Mutating a nanobody against Bacillus subtilis OhrB

The target was OhrB, an organic hydroperoxide resistance protein from Bacillus subtilis. The modelled site consisted mostly of loops, together with a few residues on strands.

Target sequence: ALFTAKVTARGGRAGHITSDDGVLDFDIVMPNAKKEGQTGTNPEQLFAAGYAACFGGALEHVAKEQNIEIDSEIEGQVSLMKDESDGGFKIGVTLVVNTKDLDREKAQELVNAAHEFCPYSKATRGNVDVKLELK

Starting nanobody: QVQLVETGGGLVQPGGSLRLSCTASGFTINDYHMNWVRQAPGKGLEWLSGIRKFSNNTYYADSVKGRFTISRDNAKNTLYLQMNSLQPDDTAVYFCAREDVDFFGSEIDYWGQGTQVTVSS

Predicted structure:
Amino acid sequence: ALFTAKVTARGGRAGHITSDDGVLDFDIVMPNAKKEGQTGTNPEQLFAAGYAACFGGALEHVAKEQNIEIDSEIEGQVSLMKDESDGGFKIGVTLVVNTKDLDREKAQELVNAAHEFCPYSKATRGNVDVKLELK
Amino acid sequence: QVQLVETGGGLVQPGGSLRLSCTASGFTINDYHMNWVRQAPGKGLEWLSGIRKFSNNTYYADSVKGRFTISRDNAKNTLYLQMNSLQPDDTAVYFCAREDVDFFGSEIDYWGQGTQVTVSS
């Protein structure tokens, strides 16, 4: 492995997370239980942050292979949903990609290539419904 | 049997201070998220402050931030609310509330009987 990130969680969706290097140190507070003045994150927000950052890096990489300097913005949207197949829960993902001044046909080509390259896209392929939207 | 007993309420002049105590029995106070909630005459419940069991992080509603301080003493199994700069609209019954976790988050499952705080000249 190139490196390994370690994060410890206690108390689930009403608990706390800490990374071994102290960079992550957050209460977990679900939106429906969050009180005015209370701060916290949730598992869906953490997944969205990781995926958006990863995808932006993948997009920059594939663009550079074509000698294109890209200035992009990735909005990750992660939904917690009912899973009708087993009565449990699942997530869905939408990545909204803003490539700013880049030609739309080229932007779509690079987004598709980034989706092939991105480690998060590889991890979710065949299981999580991931939609790509070009702004 | 879970029990929460608030003390320390009373009559105080505007600008004054009070310290509320909530003594817990039947459970260890540090094993739960603990909260203070108030109800002013003719109004609904207003959450004021909370302390989280795992992190010990404290949080405050905007209406009391900077004036109220939540704390707990695990040796005495007691939750506190220090209230400073009290104003007439802080007049309310103040409740201590235990918050337990479940799969989707958490909810308040036990309340004290409350203690009256009256701020009047």
């Amino acid at each position: 492995a190139l490196f390994t990130a370690k994060v410890t969680a206690r108390g689930g969706r009403a608990g706390h997370i800490t990374s071994d290097d102290g960079v992550l140190d957050f209460d977990i507070v679900m939106p429906n239980a969050k009180k005015e003045g209370q701060t916290g994150t949730n598992p869906e927000q953490l997944f969205a942050a990781g995926y958006a950052a990863c995808f932006g890096g993948a997009l920059e990489h594939v663009a550079k292979e074509q000698n294109i300097e890209i200035d992009s913005e990735i909005e990750g949207q992660v939904s917690l949903m009912k899973d009708e197949s087993d009565g449990g829960f699942k997530i869905g993902v939408t990545l909204v990609v803003n490539t700013k001044d880049l030609d739309r046909e080229k932007a779509q080509e690079l987004v598709n290539a980034a989706h092939e390259f991105c480690p998060y896209s590889k991890a979710t392929r065949g299981n999580v419904d991931v939609k790509l939207e070009l702004k | 049997q879970v029990q929460l007993v608030e003390t320390g309420g009373g009559l105080v002049q505007p600008g004054g201070s009070l310290r509320l105590s909530c003594t817990a029995s039947g459970f260890t106070i540090n094993d739960y998220h603990m909260n203070w909630v108030r109800q002013a005459p003719g109004k609904g419940l207003e959450w004021l402050s909370g302390i989280r069991k795992f992190s010990n992080n404290t949080y405050y509603a905007d209406s009391v931030k900077g004036r109220f301080t939540i704390s707990r003493d695990n040796a005495k199994n007691t939750l506190y609310l220090q209230m400073n700069s009290l104003q007439p609209d802080d007049t309310a019954v103040y409740f201590c509330a235990r918050e337990d976790v479940d799969f989707f988050g958490s909810e308040i499952d036990y309340w004290g009987q409350g203690t009256q705080v009256t701020v009047s000249s």

The site included target loops around Gly11 to Gly15 and Ile28 to Gln38, and the strand residues Arg10, His16, Asp27, Leu80 and Phe89. Numbering is sequential along each chain and follows no antibody scheme. All structures and binding effects were computed, not measured. Each round mutated only the binder, beginning from the running best and being compared with it.

Round 1 tried Gly105Asp in CDR3, where the glycine grazed target Arg13, Ala14 and Met30. The mutation was predicted to be slightly harmful and was dropped. The aspartate only brushed target Asn32 and Ala33. Binder Phe103 lost its packing against target Phe89, which may have outweighed gains elsewhere.

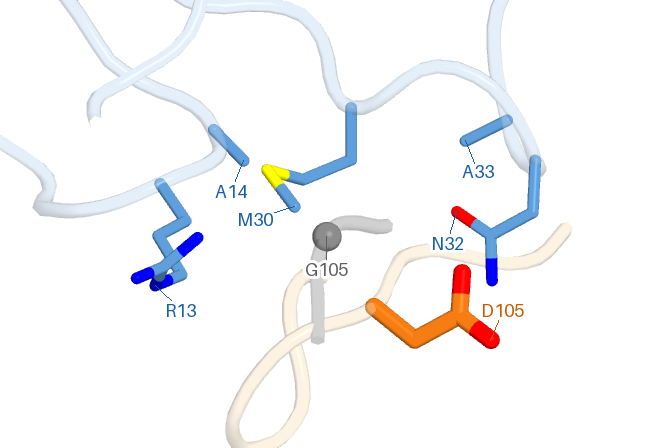
Gly105Asp, with the old side chain in gray, the new one in orange, and target Arg13, Ala14, Met30, Asn32 and Ala33 in blue. Throughout, dashed lines are the polar contacts of just the one model drawn; a bond that most other predictions lack is treated as absent in the text.

Round 2 paired Asn35Thr in CDR1 with Arg52Trp in CDR2. The asparagine lay just within reach of target Lys35, and the arginine hydrogen-bonded to the backbone of target Ala14 and Ile28. The pair was predicted to diminish binding and was discarded. Neither new residue could be placed reliably, so the cause remained uncertain.

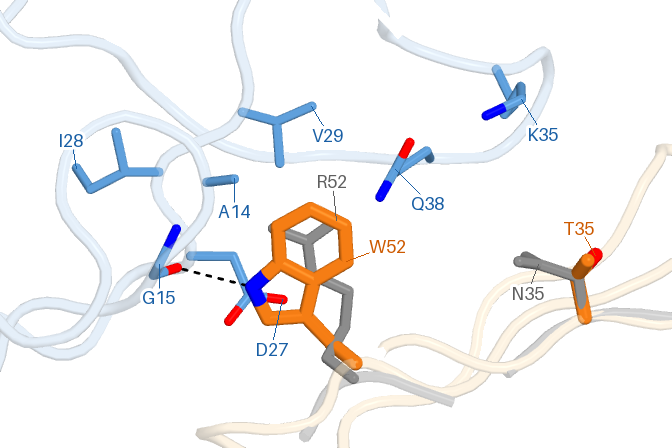
Arg52Trp and Asn35Thr with target Ala14, Asp27, Ile28 and Lys35.

In round 3, Phe104Leu replaced a CDR3 ring that rested on target Phe89. Predicted to be slightly helpful, it entered the running best. Leucine packed against the same residue, suggesting that this hydrophobic contact did not require an aromatic ring.

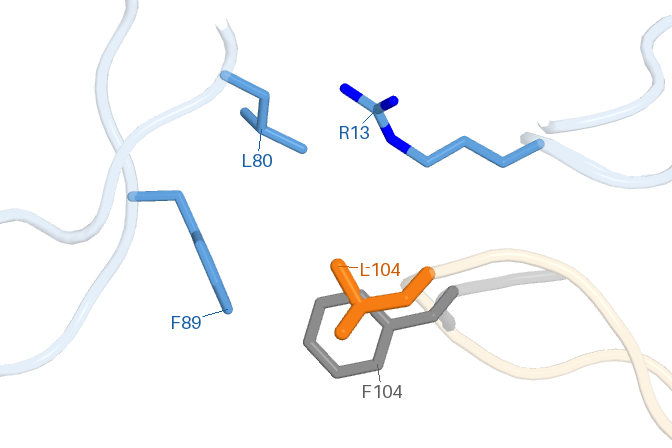
Phe104Leu beside target Arg13, Leu80 and Phe89.

Round 4 changed the neighbouring ring, also against target Phe89, with Phe103Val. Predicted binding hardly moved, and phenylalanine stayed. Valine made only glancing contact with target Arg13 and Phe89, so some loss of packing here seemed tolerable.

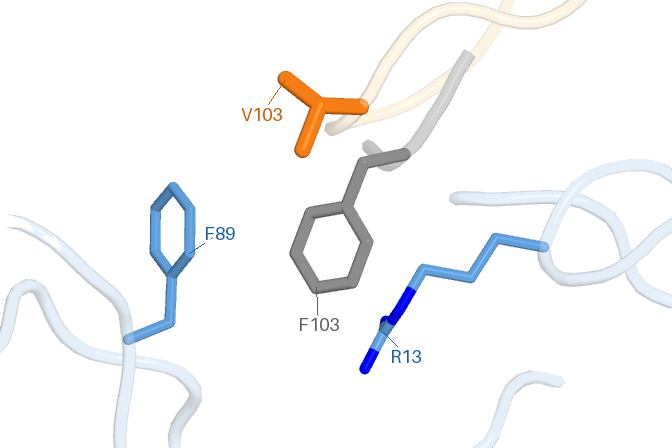
Phe103Val beside target Arg13 and Phe89.

Round 5 combined Lys53Arg in CDR2 with Asp100Glu in CDR3, neither original residue having a lasting target contact. The combination was predicted to be harmful and was set aside. The new arginine packed against target Gly11 and Ala14 and hydrogen-bonded to their backbone, while the glutamate found no partner. Binder His33 and Arg52 lost their bonds to target Ala14, though Arg52 gained others. These mixed changes did not single out either mutation.

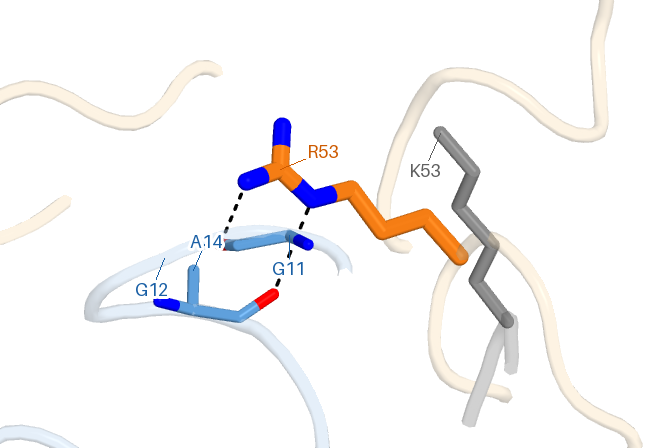
Lys53Arg with target Gly11, Gly12 and Ala14.

Round 6 put Lys53Arg together with His33Asp in CDR1. The lysine had no regular partner, whereas the histidine hydrogen-bonded to the backbone of target Ala14. This pair was predicted to be harmless but no improvement, and was not kept. Arginine again engaged target Gly11 and Ala14, and the aspartate made no stable contact, so gains and losses may have cancelled.

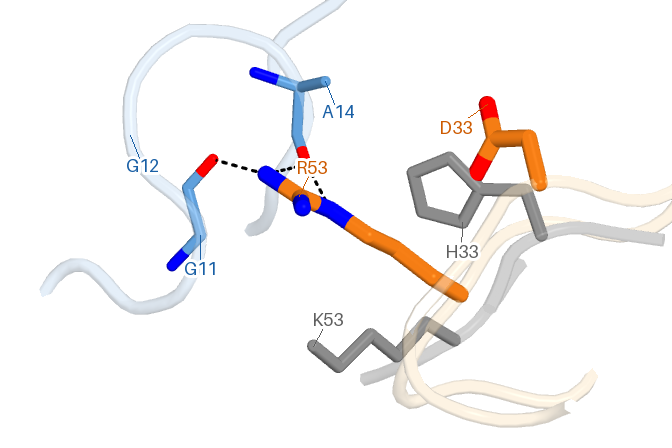
Lys53Arg and His33Asp with target Gly11, Gly12 and Ala14.

Round 7 introduced His33Asp, Arg52Ser and, in CDR3, Val101Tyr. All three original residues contacted target Ala14, and the arginine also bonded to the backbone of target Ile28. Binding was predicted to diminish, and the running best stood. Serine hydrogen-bonded to target Asp27, and tyrosine lay against target Ala14 and Ala33. Binder Tyr59, however, lost its bonds to target Asp27 and Thr39, a possible cost that could not be assigned to one mutation.

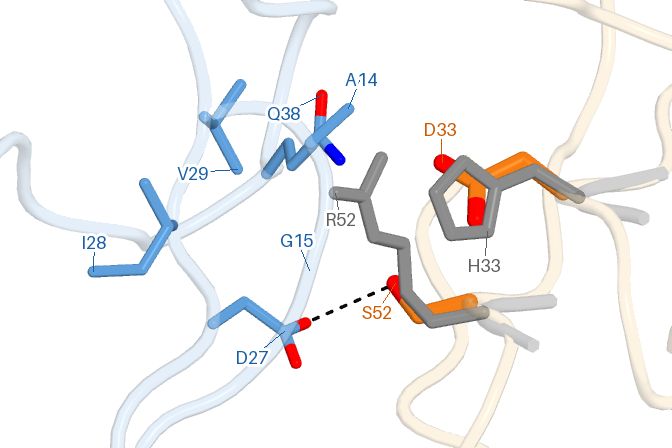
Arg52Ser and His33Asp with target Ala14, Asp27, Ile28 and Gln38.

Round 8 brought Lys53Arg and Asn56Gly in CDR2, along with Val101Phe. Of the old residues, only the valine consistently touched the target, at Ala14. The set was predicted to boost binding slightly, and all three were carried forward. Arginine bonded to the backbone of target Gly11 and Ala14, phenylalanine covered that alanine, and glycine had no steady partner. Binder Arg52 shifted a hydrogen bond from target Ala14 to Gly15 and formed a salt bridge with target Asp27. Much of this also happened in round 5, so these contacts alone did not explain the gain.

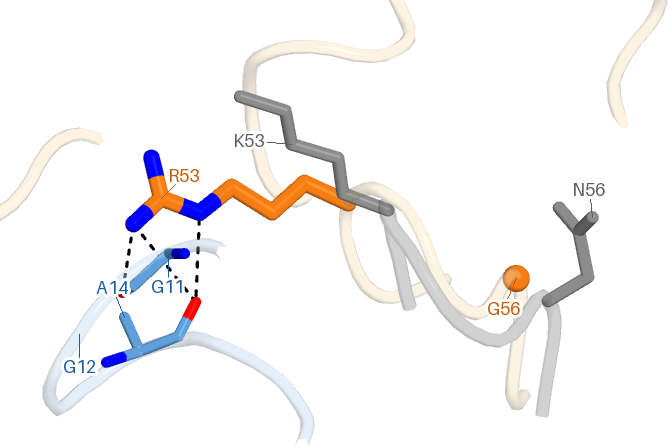
Lys53Arg and Asn56Gly with target Gly11, Gly12 and Ala14.

Round 9 tested Tyr59Gln in CDR2, where the tyrosine now leaned on target Gln38. The mutation was predicted to be harmful and was rejected. Glutamine touched the same residue, but its flexible amide probably offered a poorer packing surface than a flat ring.

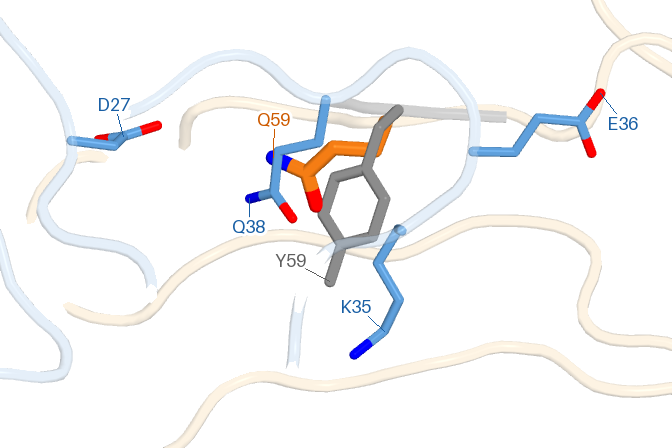
Tyr59Gln near target Asp27, Lys35, Glu36 and Gln38.

Round 10 altered the same contact with target Gln38 through Tyr59His. The predicted effect was neutral, and tyrosine remained. Histidine packed against target Lys35 and Gln38. Set beside the glutamine result, this suggested that a ring mattered more here than the tyrosine hydroxyl.

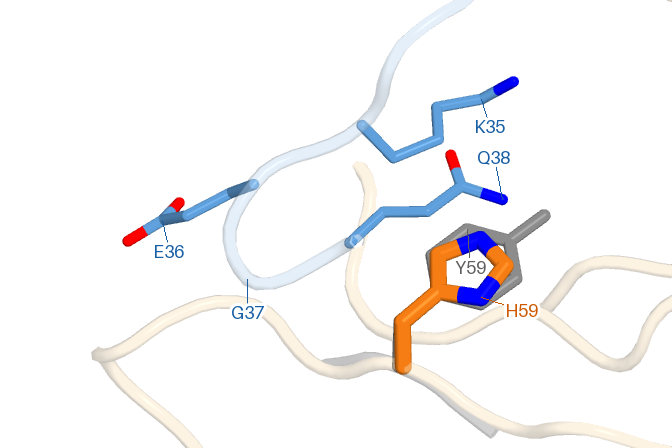
Tyr59His along target Lys35, Glu36, Gly37 and Gln38.

In round 11, Asn57Asp changed a CDR2 residue that packed against target Asp27 and hydrogen-bonded to it. It was predicted to be harmless, without benefit, and was not adopted. The packing survived, but the bond gave way to two neighbouring negative charges. New contacts, from binder Tyr59 to target Glu36 and binder Leu104 to target Leu80, may have offset the repulsion.

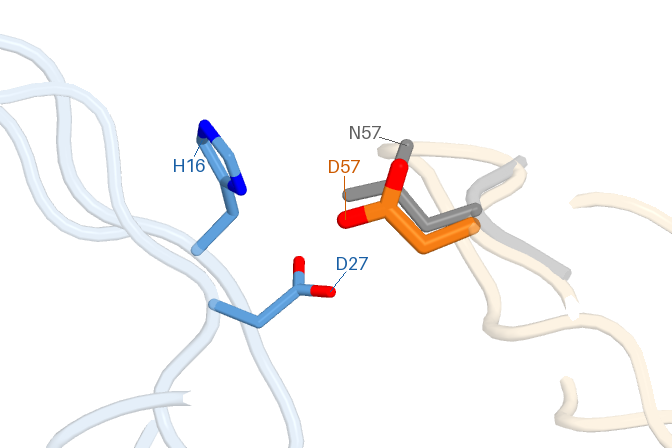
Asn57Asp beside target His16 and Asp27.

Round 12 tried Arg52His. The arginine had a salt bridge with target Asp27 and hydrogen bonds to the backbone of target Gly15 and Ile28. The change was predicted to diminish binding, so arginine stayed. Histidine kept the Gly15 bond but lost the Ile28 bond and the salt bridge. A shorter, mostly uncharged ring presumably could not span these partners, and it lay against Asp27 without bonding to it.

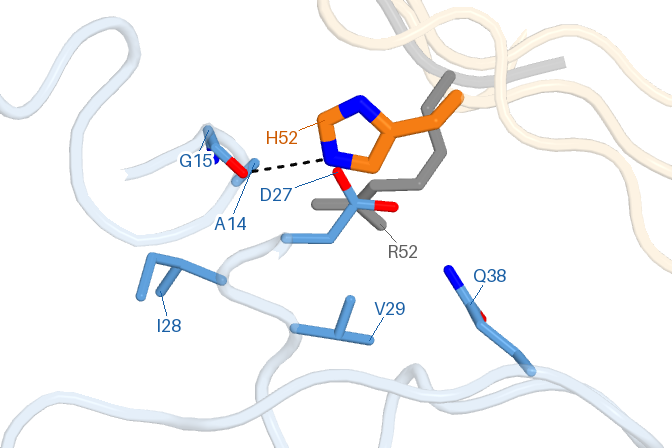
Arg52His with target Gly15, Asp27 and Ile28.

Round 13 repeated Gly105Asp, with the glycine now only skimming target Met30. This time the mutation was predicted to be helpful, and it joined the running best. Aspartate made the same faint contact, but binder Leu104 gained packing against target Arg13 and Leu80. Replacing a flexible glycine may have settled CDR3 in a shape that suited its newer residues, including Leu104, which had been absent in round 1.

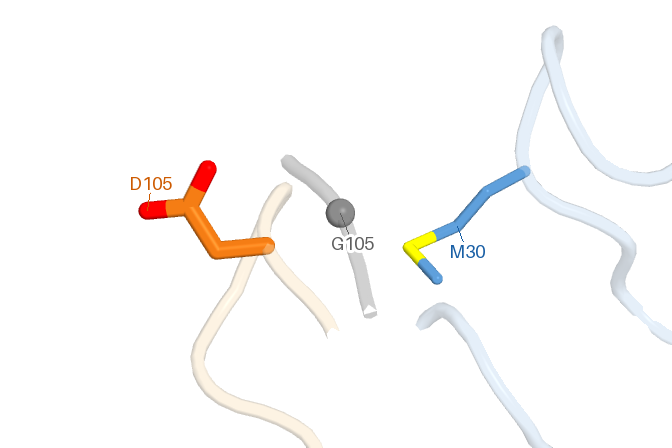
Gly105Asp near target Met30.

Round 14 tested Arg52Ser alone. The arginine held target Gly15, Asp27 and Ile28 as before and also hydrogen-bonded to target Gln38. A slight boost in binding was predicted, and serine was carried forward. It hydrogen-bonded to Asp27, while binder Tyr59 gained packing with target Gly37 and binder Leu104 with target Met30. Unlike histidine, serine kept a polar link to the aspartate, and its small size may have let other residues settle closer.

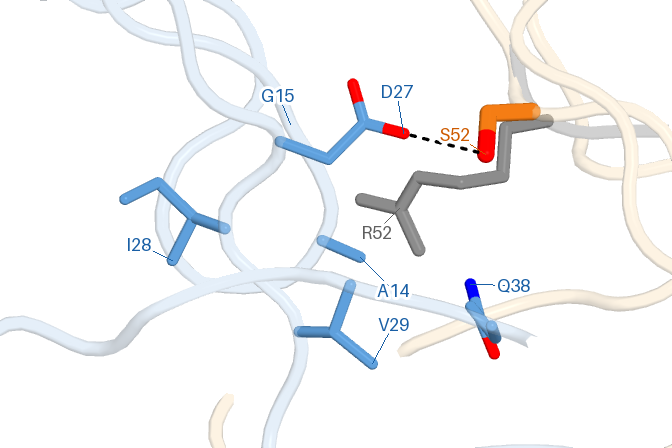
Arg52Ser with target Gly15, Asp27, Ile28 and Gln38.

Round 15 isolated His33Asp, with the histidine now at the fringe of target Ala14 and Gln38. Predicted binding was essentially unchanged, and histidine was retained. Aspartate only brushed Gln38, consistent with a position that contributed little directly.

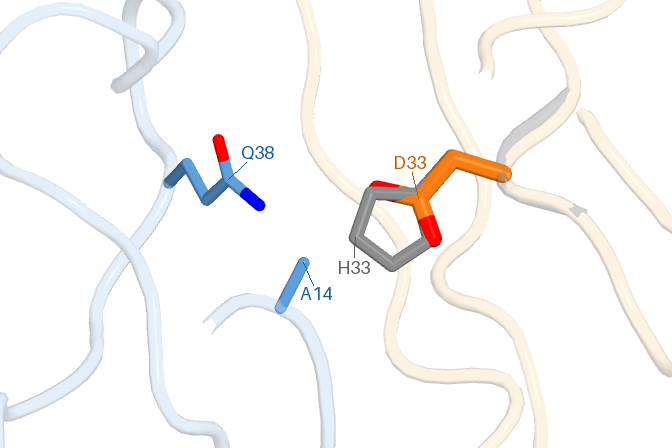
His33Asp near target Ala14 and Gln38.

Round 16 combined Ser52Arg with Asp102Thr in CDR3. The serine bonded to target Asp27, while binder Asp102 had no persistent contact. The pair was predicted to be neutral and was left behind. Arginine recovered its earlier network, and threonine grazed target Met30. Binder Trp47 and Tyr59 lost their packing against target Lys35, perhaps balancing the gains.

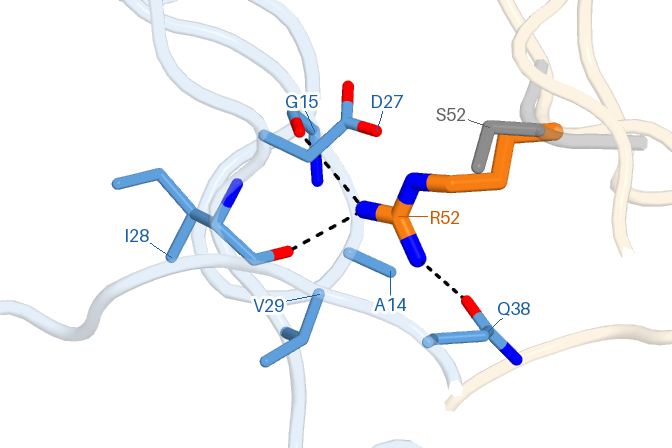
Ser52Arg with target Gly15, Asp27, Ile28 and Gln38.

In round 17, Leu104Asn replaced a side chain nestled among target Arg13, Met30, Leu80 and Phe89, whose backbone also bonded to target Asn32. The mutation was predicted to be harmless but no better, and leucine stayed. Asparagine preserved the backbone bond and the Phe89 contact. Binder Phe103 may have compensated for the rest, as it reached target Leu80 and formed a backbone hydrogen bond to target Arg13.

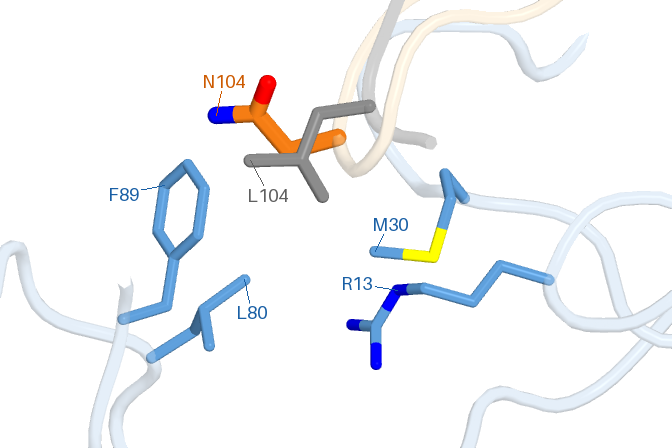
Leu104Asn among target Arg13, Met30, Leu80 and Phe89.

Round 18 tried Phe103Ala, removing a ring that lay against target Arg13 and Phe89. This was predicted to be harmful, and the ring was kept. Alanine had no lasting target contact, and several CDR2 packing contacts also disappeared. Since valine had been tolerated in an earlier design, the position seemed to need more hydrophobic bulk than a methyl group.

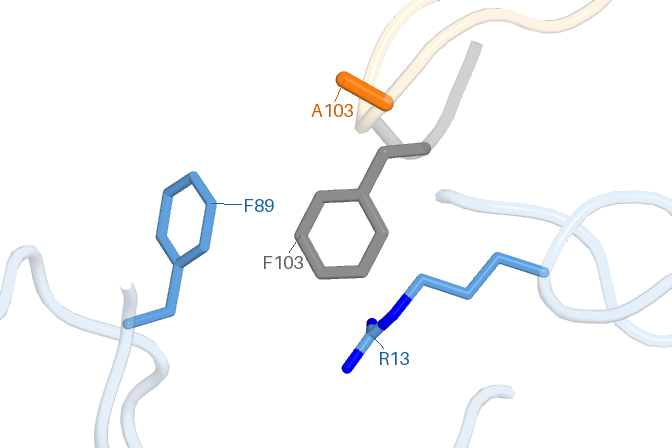
Phe103Ala beside target Arg13 and Phe89.

Round 19 joined His33Asp with Ser52Arg. The histidine lightly touched target Ala14 and Gln38, and the serine bonded to target Asp27. Together they were predicted to be slightly helpful, and both were kept. Arginine packed against target Ala14 and Asp27 and bonded to the backbone of target Gly15 and Ile28, while the new aspartate had no regular target partner. His33Asp had been neutral alongside serine, and arginine had been slightly inferior to serine alongside histidine, so the benefit appeared to depend on the pairing. The negative charge may have helped position the arginine, though the target contacts did not establish this.

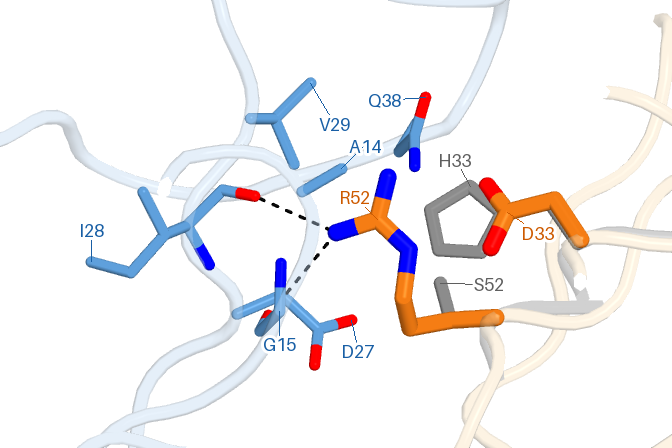
Ser52Arg and His33Asp with target Ala14, Gly15, Asp27 and Ile28.

The round 19 design was the best overall, carrying His33Asp, Lys53Arg, Asn56Gly, Val101Phe, Phe104Leu and Gly105Asp. It was predicted to bind far better than the starting nanobody, with moderate confidence in its modelled interface.

Final nanobody: QVQLVETGGGLVQPGGSLRLSCTASGFTINDYDMNWVRQAPGKGLEWLSGIRRFSGNTYYADSVKGRFTISRDNAKNTLYLQMNSLQPDDTAVYFCAREDFDFLDSEIDYWGQGTQVTVSS

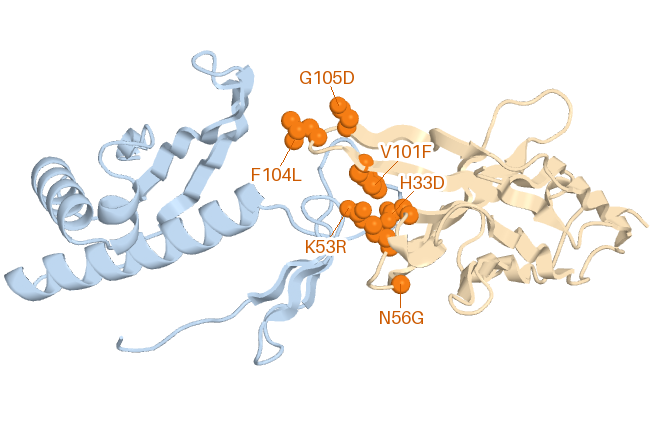
The whole final complex, with the target in pale blue, the binder in pale orange, and side chains that differ from the start as orange spheres.

For this target, the predictions favored a CDR2 that offered hydrogen bonds to exposed loop backbone and to target Asp27. Binder position 52 suited arginine, particularly with Asp33, or in one setting a small serine. Histidine there was unfavorable, as was a pair of mutations that included tryptophan. Binder Arg53 held the backbone of target Gly11 and Ala14, although its own contribution was never isolated. Binder Ser55 and Asn57 bonded to target Asp27, and binder Phe54 covered target Arg10 and Gly11. Along the target loop from Lys35 to Gln38, the predictions preferred a ring at binder position 59 to glutamine, with binder Trp47 adding packing and binder Glu99 a salt bridge to target Lys35.

In CDR3, the predictions favored hydrophobic bulk at binder position 103, where alanine was too small, and leucine at 104 against target Arg13, Leu80 and Phe89, although asparagine was tolerated there. Binder Phe101 rested on target Ala14. Aspartates at binder positions 33 and 105 made little direct contact and were predicted to help only in some sequence backgrounds, so neither should be judged apart from the residues around it.